Minibinder mutations against a YdhG-like domain-containing protein

The target is a YdhG-like domain-containing protein: MATSKSGAGFTAEERAAMKEHAQELKTAARRGKTTKADGEADVLAKIAELDEPDRGIATRIHEIVKSAAPDLTPKTWYGMPGWAKDGKIVCFFQPAAKFKARYGTLGFNDIATLDDGQMWPTAFAVTELTPATEARITELVKKAV

The starting binder is: QSLEEILDIFMDAFDYYAEQGDLEGLERIKERAAEVLAKRLDPEEAEDLAWFFRRYIEEFKAR

Computed backbone of the complex, before any changes:
Amino acid sequence: MATSKSGAGFTAEERAAMKEHAQELKTAARRGKTTKADGEADVLAKIAELDEPDRGIATRIHEIVKSAAPDLTPKTWYGMPGWAKDGKIVCFFQPAAKFKARYGTLGFNDIATLDDGQMWPTAFAVTELTPATEARITELVKKAV
Amino acid sequence: QSLEEILDIFMDAFDYYAEQGDLEGLERIKERAAEVLAKRLDPEEAEDLAWFFRRYIEEFKAR
Repeated sequence: MATSKSGAGFTAEERAAMKEHAQELKTAARRGKTTKADGEADVLAKIAELDEPDRGIATRIHEIVKSAAPDLTPKTWYGMPGWAKDGKIVCFFQPAAKFKARYGTLGFNDIATLDDGQMWPTAFAVTELTPATEARITELVKKAV
Repeated sequence: QSLEEILDIFMDAFDYYAEQGDLEGLERIKERAAEVLAKRLDPEEAEDLAWFFRRYIEEFKAR
């Protein structure tokens, strides 16, 4: 199990994520259009709340996405760092501790163009960033946009 | 009813059917939530919320 979900129902972490998303919708409505600067500030604030190693991993992934796919707009998504194209999340980072998971997850949504034959991965467990792992994330992000 | 109240009601309904082990009930609640949210939210916002409920059902199925 990726979470402590031994019984039925939404976990406390999942309910908190939904409440954060409801707040994200309120903020977007009040603010109007989300600029890259507003979105980056929101993402960096959420990253700053994380404990290590999640914080370091999320920080580095943000830097990689910013460099590899500069046209994406940072945007929080259910309280997670996310990166959007035309308001739609292309990829996101689910921190391990915040969601009581064994590992962080770098996930890619439907609009990410990772197509490769008849089957390709869309979610990756991340426990540590090495130069090899960072290079892999860079290639994935470039391909996804 | 506020959006938070509506989401709480749907999350409580998901918990009920999940506790019963009722996958068909979960699928019906997902479809109902999509209908209700589509009337209140623009399509992008509704899709973001639909993603959340879809992920829940996929995790339930994986058990």

Every complex here is a model, and every binding outcome is predicted from such models rather than measured.

1. D12E/E45D/F52Y is computed to be unfavorable, so the starting design remains the incumbent, our best so far. Binder D12 forms a salt bridge with target R15, which the longer glutamate only grazes. Tyrosine at binder 52 keeps the phenylalanine's contacts with target F10, M18 and Y78 but loses E14, while binder 45 still meets target L25. The lost salt bridge or a hydroxyl among nonpolar neighbors could be responsible.

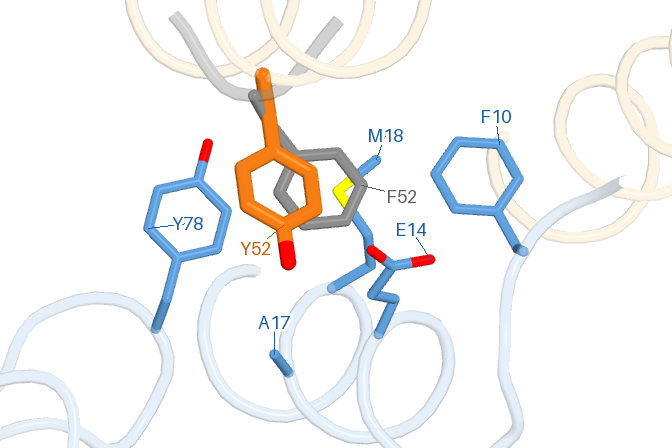
Binder F52Y beside target F10, E14, M18 and Y78, with the old side chain gray, the new one orange and target residues blue. Dashes in these pictures mark polar contacts in a single prediction; only those that persist from model to model count as bonds in the text.

2. With D15R/E19R/R63Q, computed binding goes up, and this variant becomes the incumbent. In helix 1, binder 15 gives up a salt bridge to target R15 and a hydrogen bond to the backbone of target F10. Binder 19 and 63 remain peripheral. Elsewhere, binder D8 gains salt bridges to target R15 and K19, and binder E4 to target K26. These pairings may outweigh the losses, though we cannot credit any single mutation.

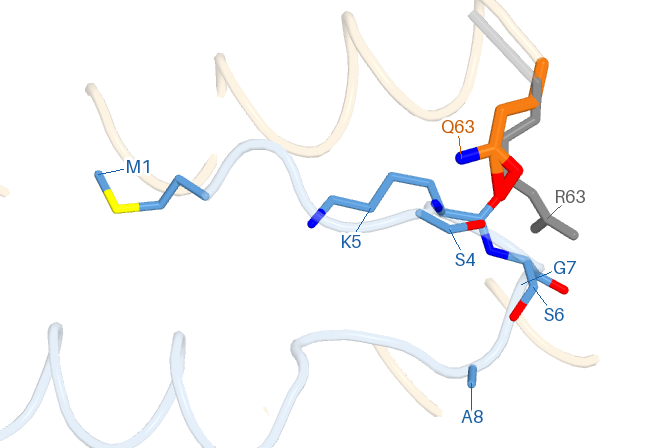
Binder R63Q near target S4, K5, S6, G7 and A8.

3. F52L/F53I/Y56Q is far less likely to bind, by the model, and cannot be placed reliably on the target. In the incumbent, these helix 3 aromatics all lie against target F10. Binder F52 and F53 also cover target M18, and binder Y56 hydrogen-bonds to the backbone of target G9. Removing the rings together probably dismantles a central hydrophobic cluster.

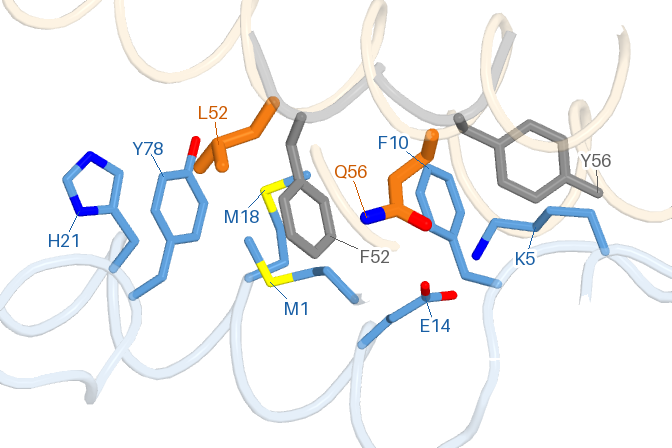
Binder F52L/Y56Q, superimposed on the incumbent's pose, with target K5, F10, M18 and Y78.

4. Y56E alone is predicted to be strongly deleterious, again leaving no trustworthy complex. Here we can isolate the binder's tyrosine, which rests against target K5, G9 and F10 and bonds to the G9 backbone. Glutamate has no flat ring and normally cannot donate a hydrogen bond, and its charge is probably costly to bury beside target F10.

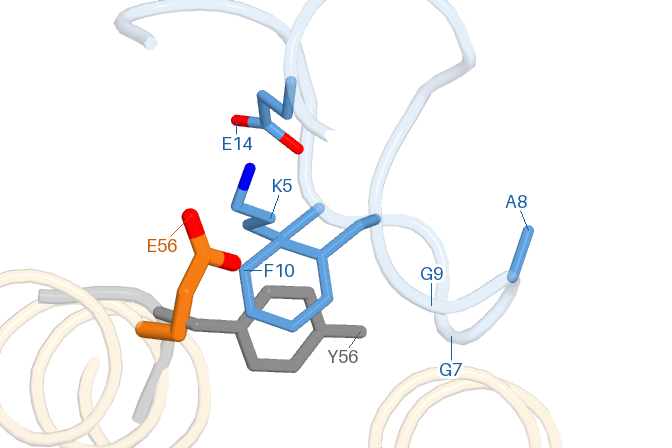
Binder Y56E, superimposed on the incumbent's pose, with target K5, G9, F10 and E14.

5. R19K leaves computed binding about the same, and the incumbent keeps its arginine. Either side chain at this helix 1 position only brushes target G7. Exchanging one long, positive residue for another at the rim seems to matter little.

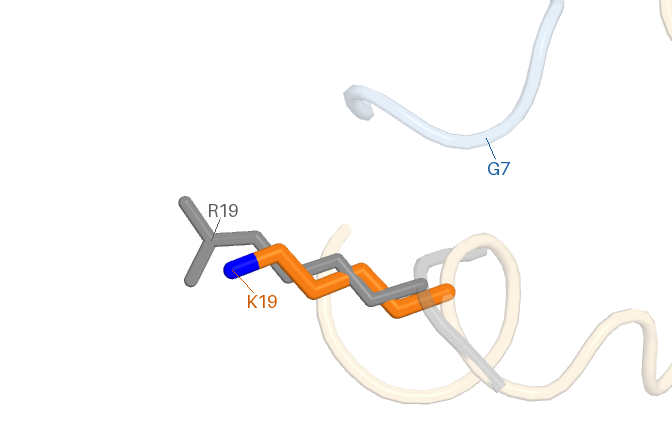
Binder R19K next to target G7.

6. For S2T/M11I/F53P, computed binding goes down sharply, and the binder's placement becomes uncertain. In the incumbent, S2 has no lasting target contact, M11 sits against target F10, R15 and M18, and F53 against target F10 and M18. Proline is the natural suspect, since it removes a ring and lacks the backbone amide hydrogen that helix 3 needs, but this variant does not separate the mutations.

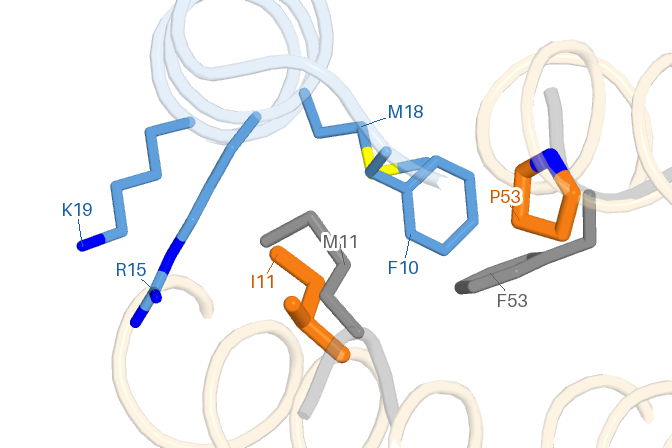
Binder M11I/F53P with target F10, R15, M18 and K19.

7. M11I/R15N is computed to be favorable and gives us a new incumbent. Binder I11 retains methionine's contacts with target F10, R15 and M18, so isoleucine is evidently tolerated here. At binder 15, an arginine that hardly reaches the target gives way to an asparagine that lies against target G9 and hydrogen-bonds to the F10 backbone. The original aspartate makes those contacts too, suggesting that a short polar side chain fits this loop. The gain still belongs to the pair.

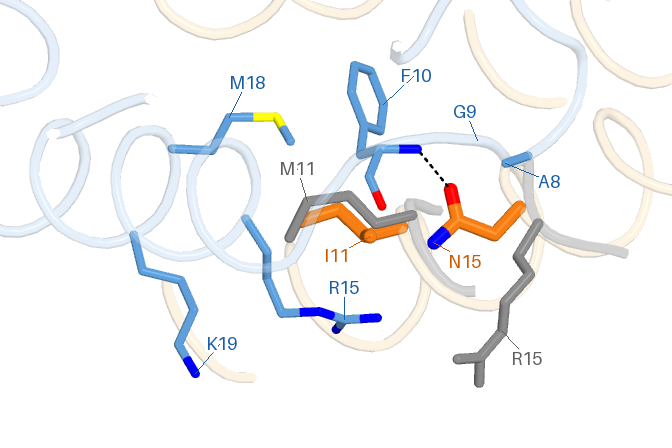
Binder M11I/R15N with target G9, F10, R15 and M18.

8. L3K/I11V makes the design much less likely to bind, by the model. Binder L3 rests on target A22, whereas lysine finds no steady partner. Binder V11 reaches the same target residues as isoleucine, though with less bulk. Nearby, binder E4 loses target A22 and its salt bridge to K26. A new charge and a smaller hydrophobic side chain may together loosen helix 1 from the target.

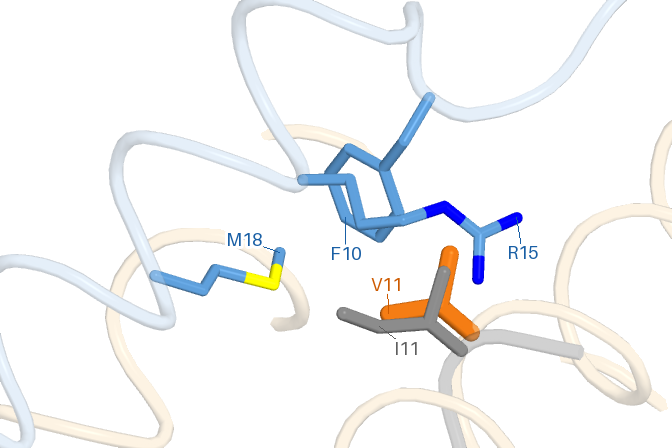
Binder I11V against target F10, R15 and M18.

9. A50L is predicted to be strongly beneficial and is carried into the incumbent. Its own contacts do not explain this, because alanine and leucine alike only skim target Y78. The changes lie elsewhere: binder L7 regains target M18, binder Y56 hydrogen-bonds to the backbone of target S6, and binder Q63 also bonds to that serine. Perhaps the larger side chain settles helix 3 within the binder's fold and so positions other residues better.

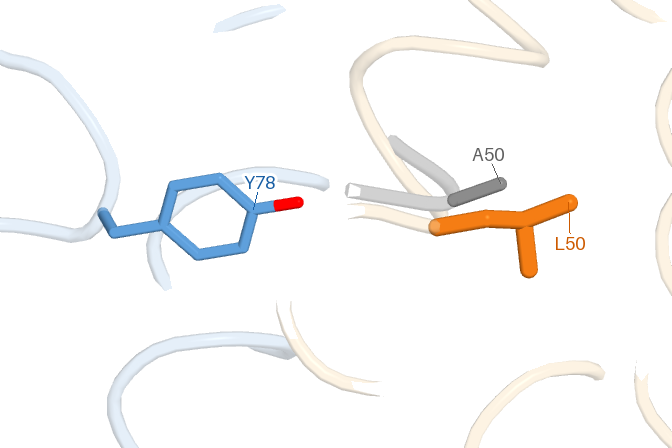
Binder A50L beside target Y78.

10. D8T/L49F/L50F sends computed binding far down. Threonine at binder 8 cannot replace aspartate's salt bridges to target R15 and K19, and binder E4 loses target K26 as well. At binder 49, phenylalanine keeps target L25 but loses H21, and binder D48's hydrogen bond to that histidine disappears. Binder 50 stays marginal to the interface. Both lost charge pairing and added bulk in helix 3 plausibly contribute.

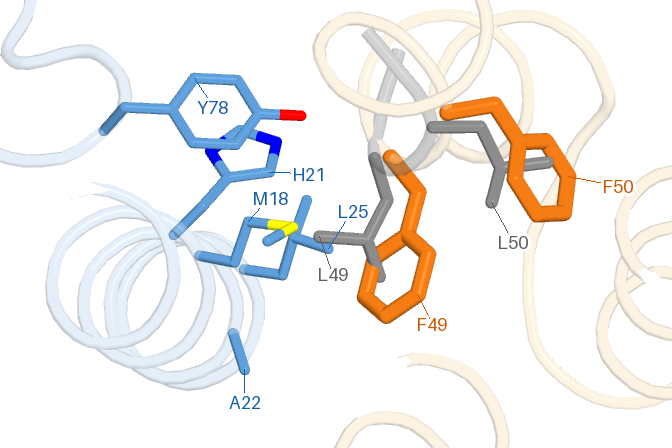
Binder L49F/L50F with target M18, H21, L25 and Y78.

11. E24K is predicted to be neutral, so the incumbent stands. This helix 2 position has no persistent target contact with either charge, which probably explains why a reversal is tolerated. Binder Y56 does lose its hold on target S6, suggesting that this particular contact is dispensable.

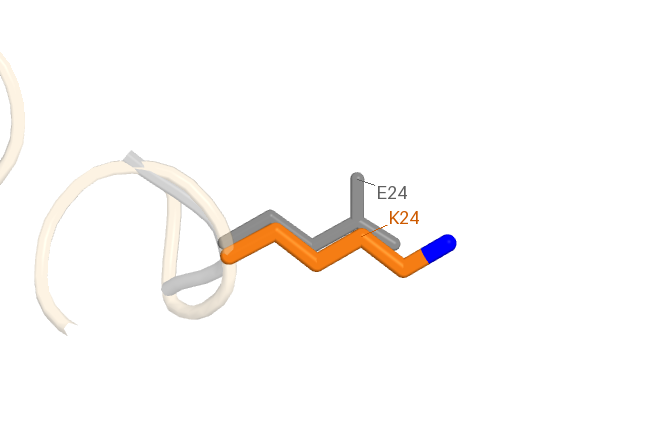
Binder E24K, with no target residue near enough to draw.

12. I11Q/L49Y is computed to be highly unfavorable, despite new contacts. Binder Q11 keeps isoleucine's neighbors and adds a hydrogen bond to target R15, while binder Y49 reaches target A22 as well as H21 and L25. However, binder F53 loses target M18, and binder W51 loses its backbone hydrogen bond with target Y78. Burying a polar amide beside target F10 and M18 may cost more than its hydrogen bond returns, and the tyrosine may crowd helix 3.

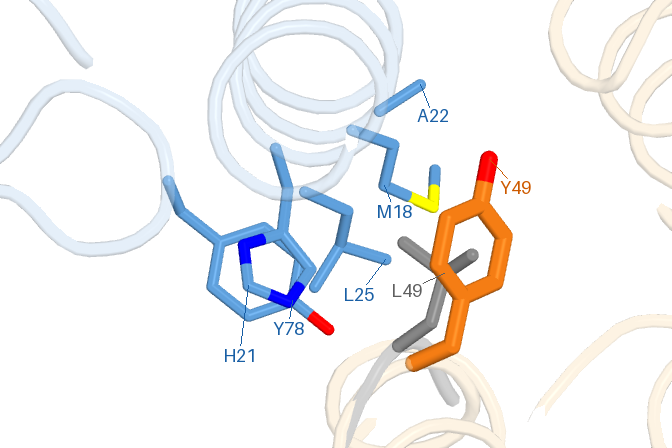
Binder L49Y with target H21, A22, L25 and Y78.

13. With Q1M/R19K, computed binding is essentially unchanged, and neither mutation is kept. The binder's first residue has no steady target partner as glutamine or methionine. Binder R19 grazes target G7 and A8, and lysine only G7. Binder Y56 and F60 both let go of target S6, again without evident cost.

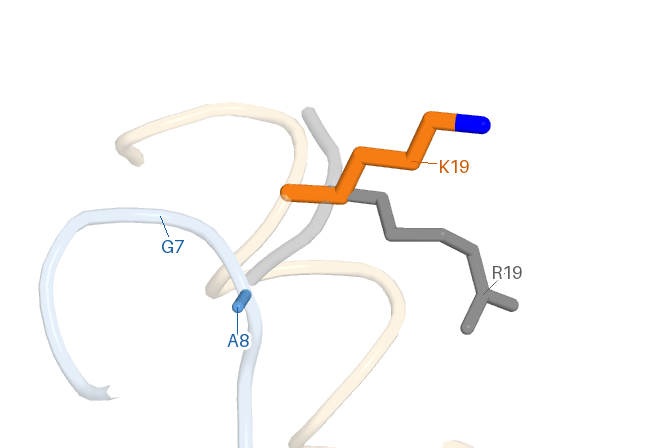
Binder R19K near target G7 and A8.

14. E4Q/L41N/F53V is predicted to be deleterious. Glutamine at binder 4 trades the salt bridge with target K26 and contact with A22 for a hydrogen bond to the backbone of target K19. In the binder's loop, N41 hardly reaches target L25, which leucine leans against. Binder V53 keeps target F10 but falls short of M18. Each mutation gives something up, so we cannot assign the decline to one.

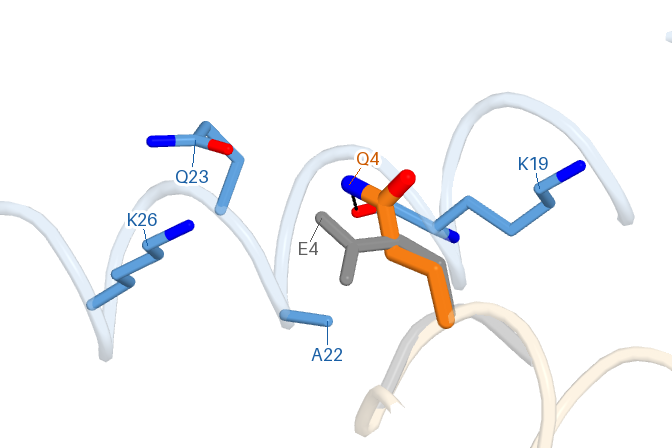
Binder E4Q with target K19, A22, Q23 and K26.

15. Under D8Y/A18T, computed binding goes down steeply. Binder T18 fits more closely against target G7 and G9 than alanine does, but binder Y8 makes only glancing contact with target R15 and K19, where aspartate forms salt bridges. Binder E4 also parts from target K26. The resemblance to the variant containing D8T suggests that an acid here anchors helix 1, although neither variant changes it alone.

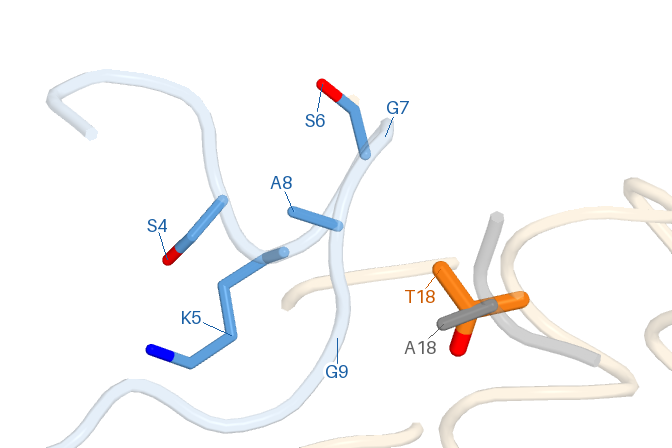
Binder A18T beside the target stretch from S4 to G9.

16. Y56I is less likely to bind, by the model, and the incumbent keeps its tyrosine. Isoleucine still contacts target G9 and F10, but has no hydroxyl for the hydrogen bonds to the backbone of target S6, G7 and G9. Binder R55 also loses a salt bridge to target E14. The penalty is milder than with Y56E, which suggests that nonpolar contact does part of the tyrosine's job and that ring shape or hydrogen bonding supplies the rest.

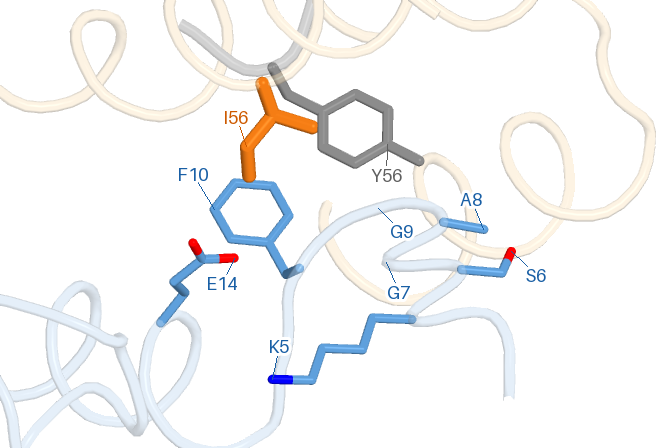
Binder Y56I with target S6, G7, G9, F10 and E14.

The best design overall carries M11I/D15N/E19R/A50L/R63Q and is far more likely to bind than the start, by the model. Its sequence is: QSLEEILDIFIDAFNYYARQGDLEGLERIKERAAEVLAKRLDPEEAEDLLWFFRRYIEEFKAQ

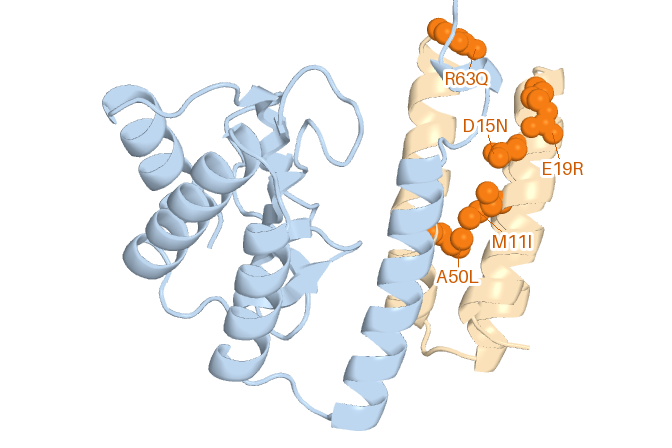
The whole final complex, with the target pale blue, the binder pale orange and side chains that differ from the start as orange spheres.

So what does this target want? The predictions favor a hydrophobic cluster around target F10 and M18, built from binder L7, I11, F14, F52, F53 and Y56. The evidence is most direct for Y56, whose ring and hydroxyl engage the target's backbone and side chains around G9 and F10. A short polar residue at binder 15 also reaches that backbone. In the final model, binder D48, L49 and W51 extend the interface across target H21, L25, W77, Y78 and F92. Leucine at binder 50 is strongly favored over alanine, apparently indirectly.

The predictions also favor acids at binder 4, 8 and 12, facing target K26, K19 and R15, though that evidence comes from combined mutations. Binder 1, 19 and 24 tolerate the substitutions seen in the neutral variants. What the predictions discourage is replacing Y56 and, with less certainty about each individual cause, neutralizing those acids, stripping the rings from binder 52 and 53, putting proline in helix 3, charging position 3, enlarging position 49, or making position 11 smaller or polar.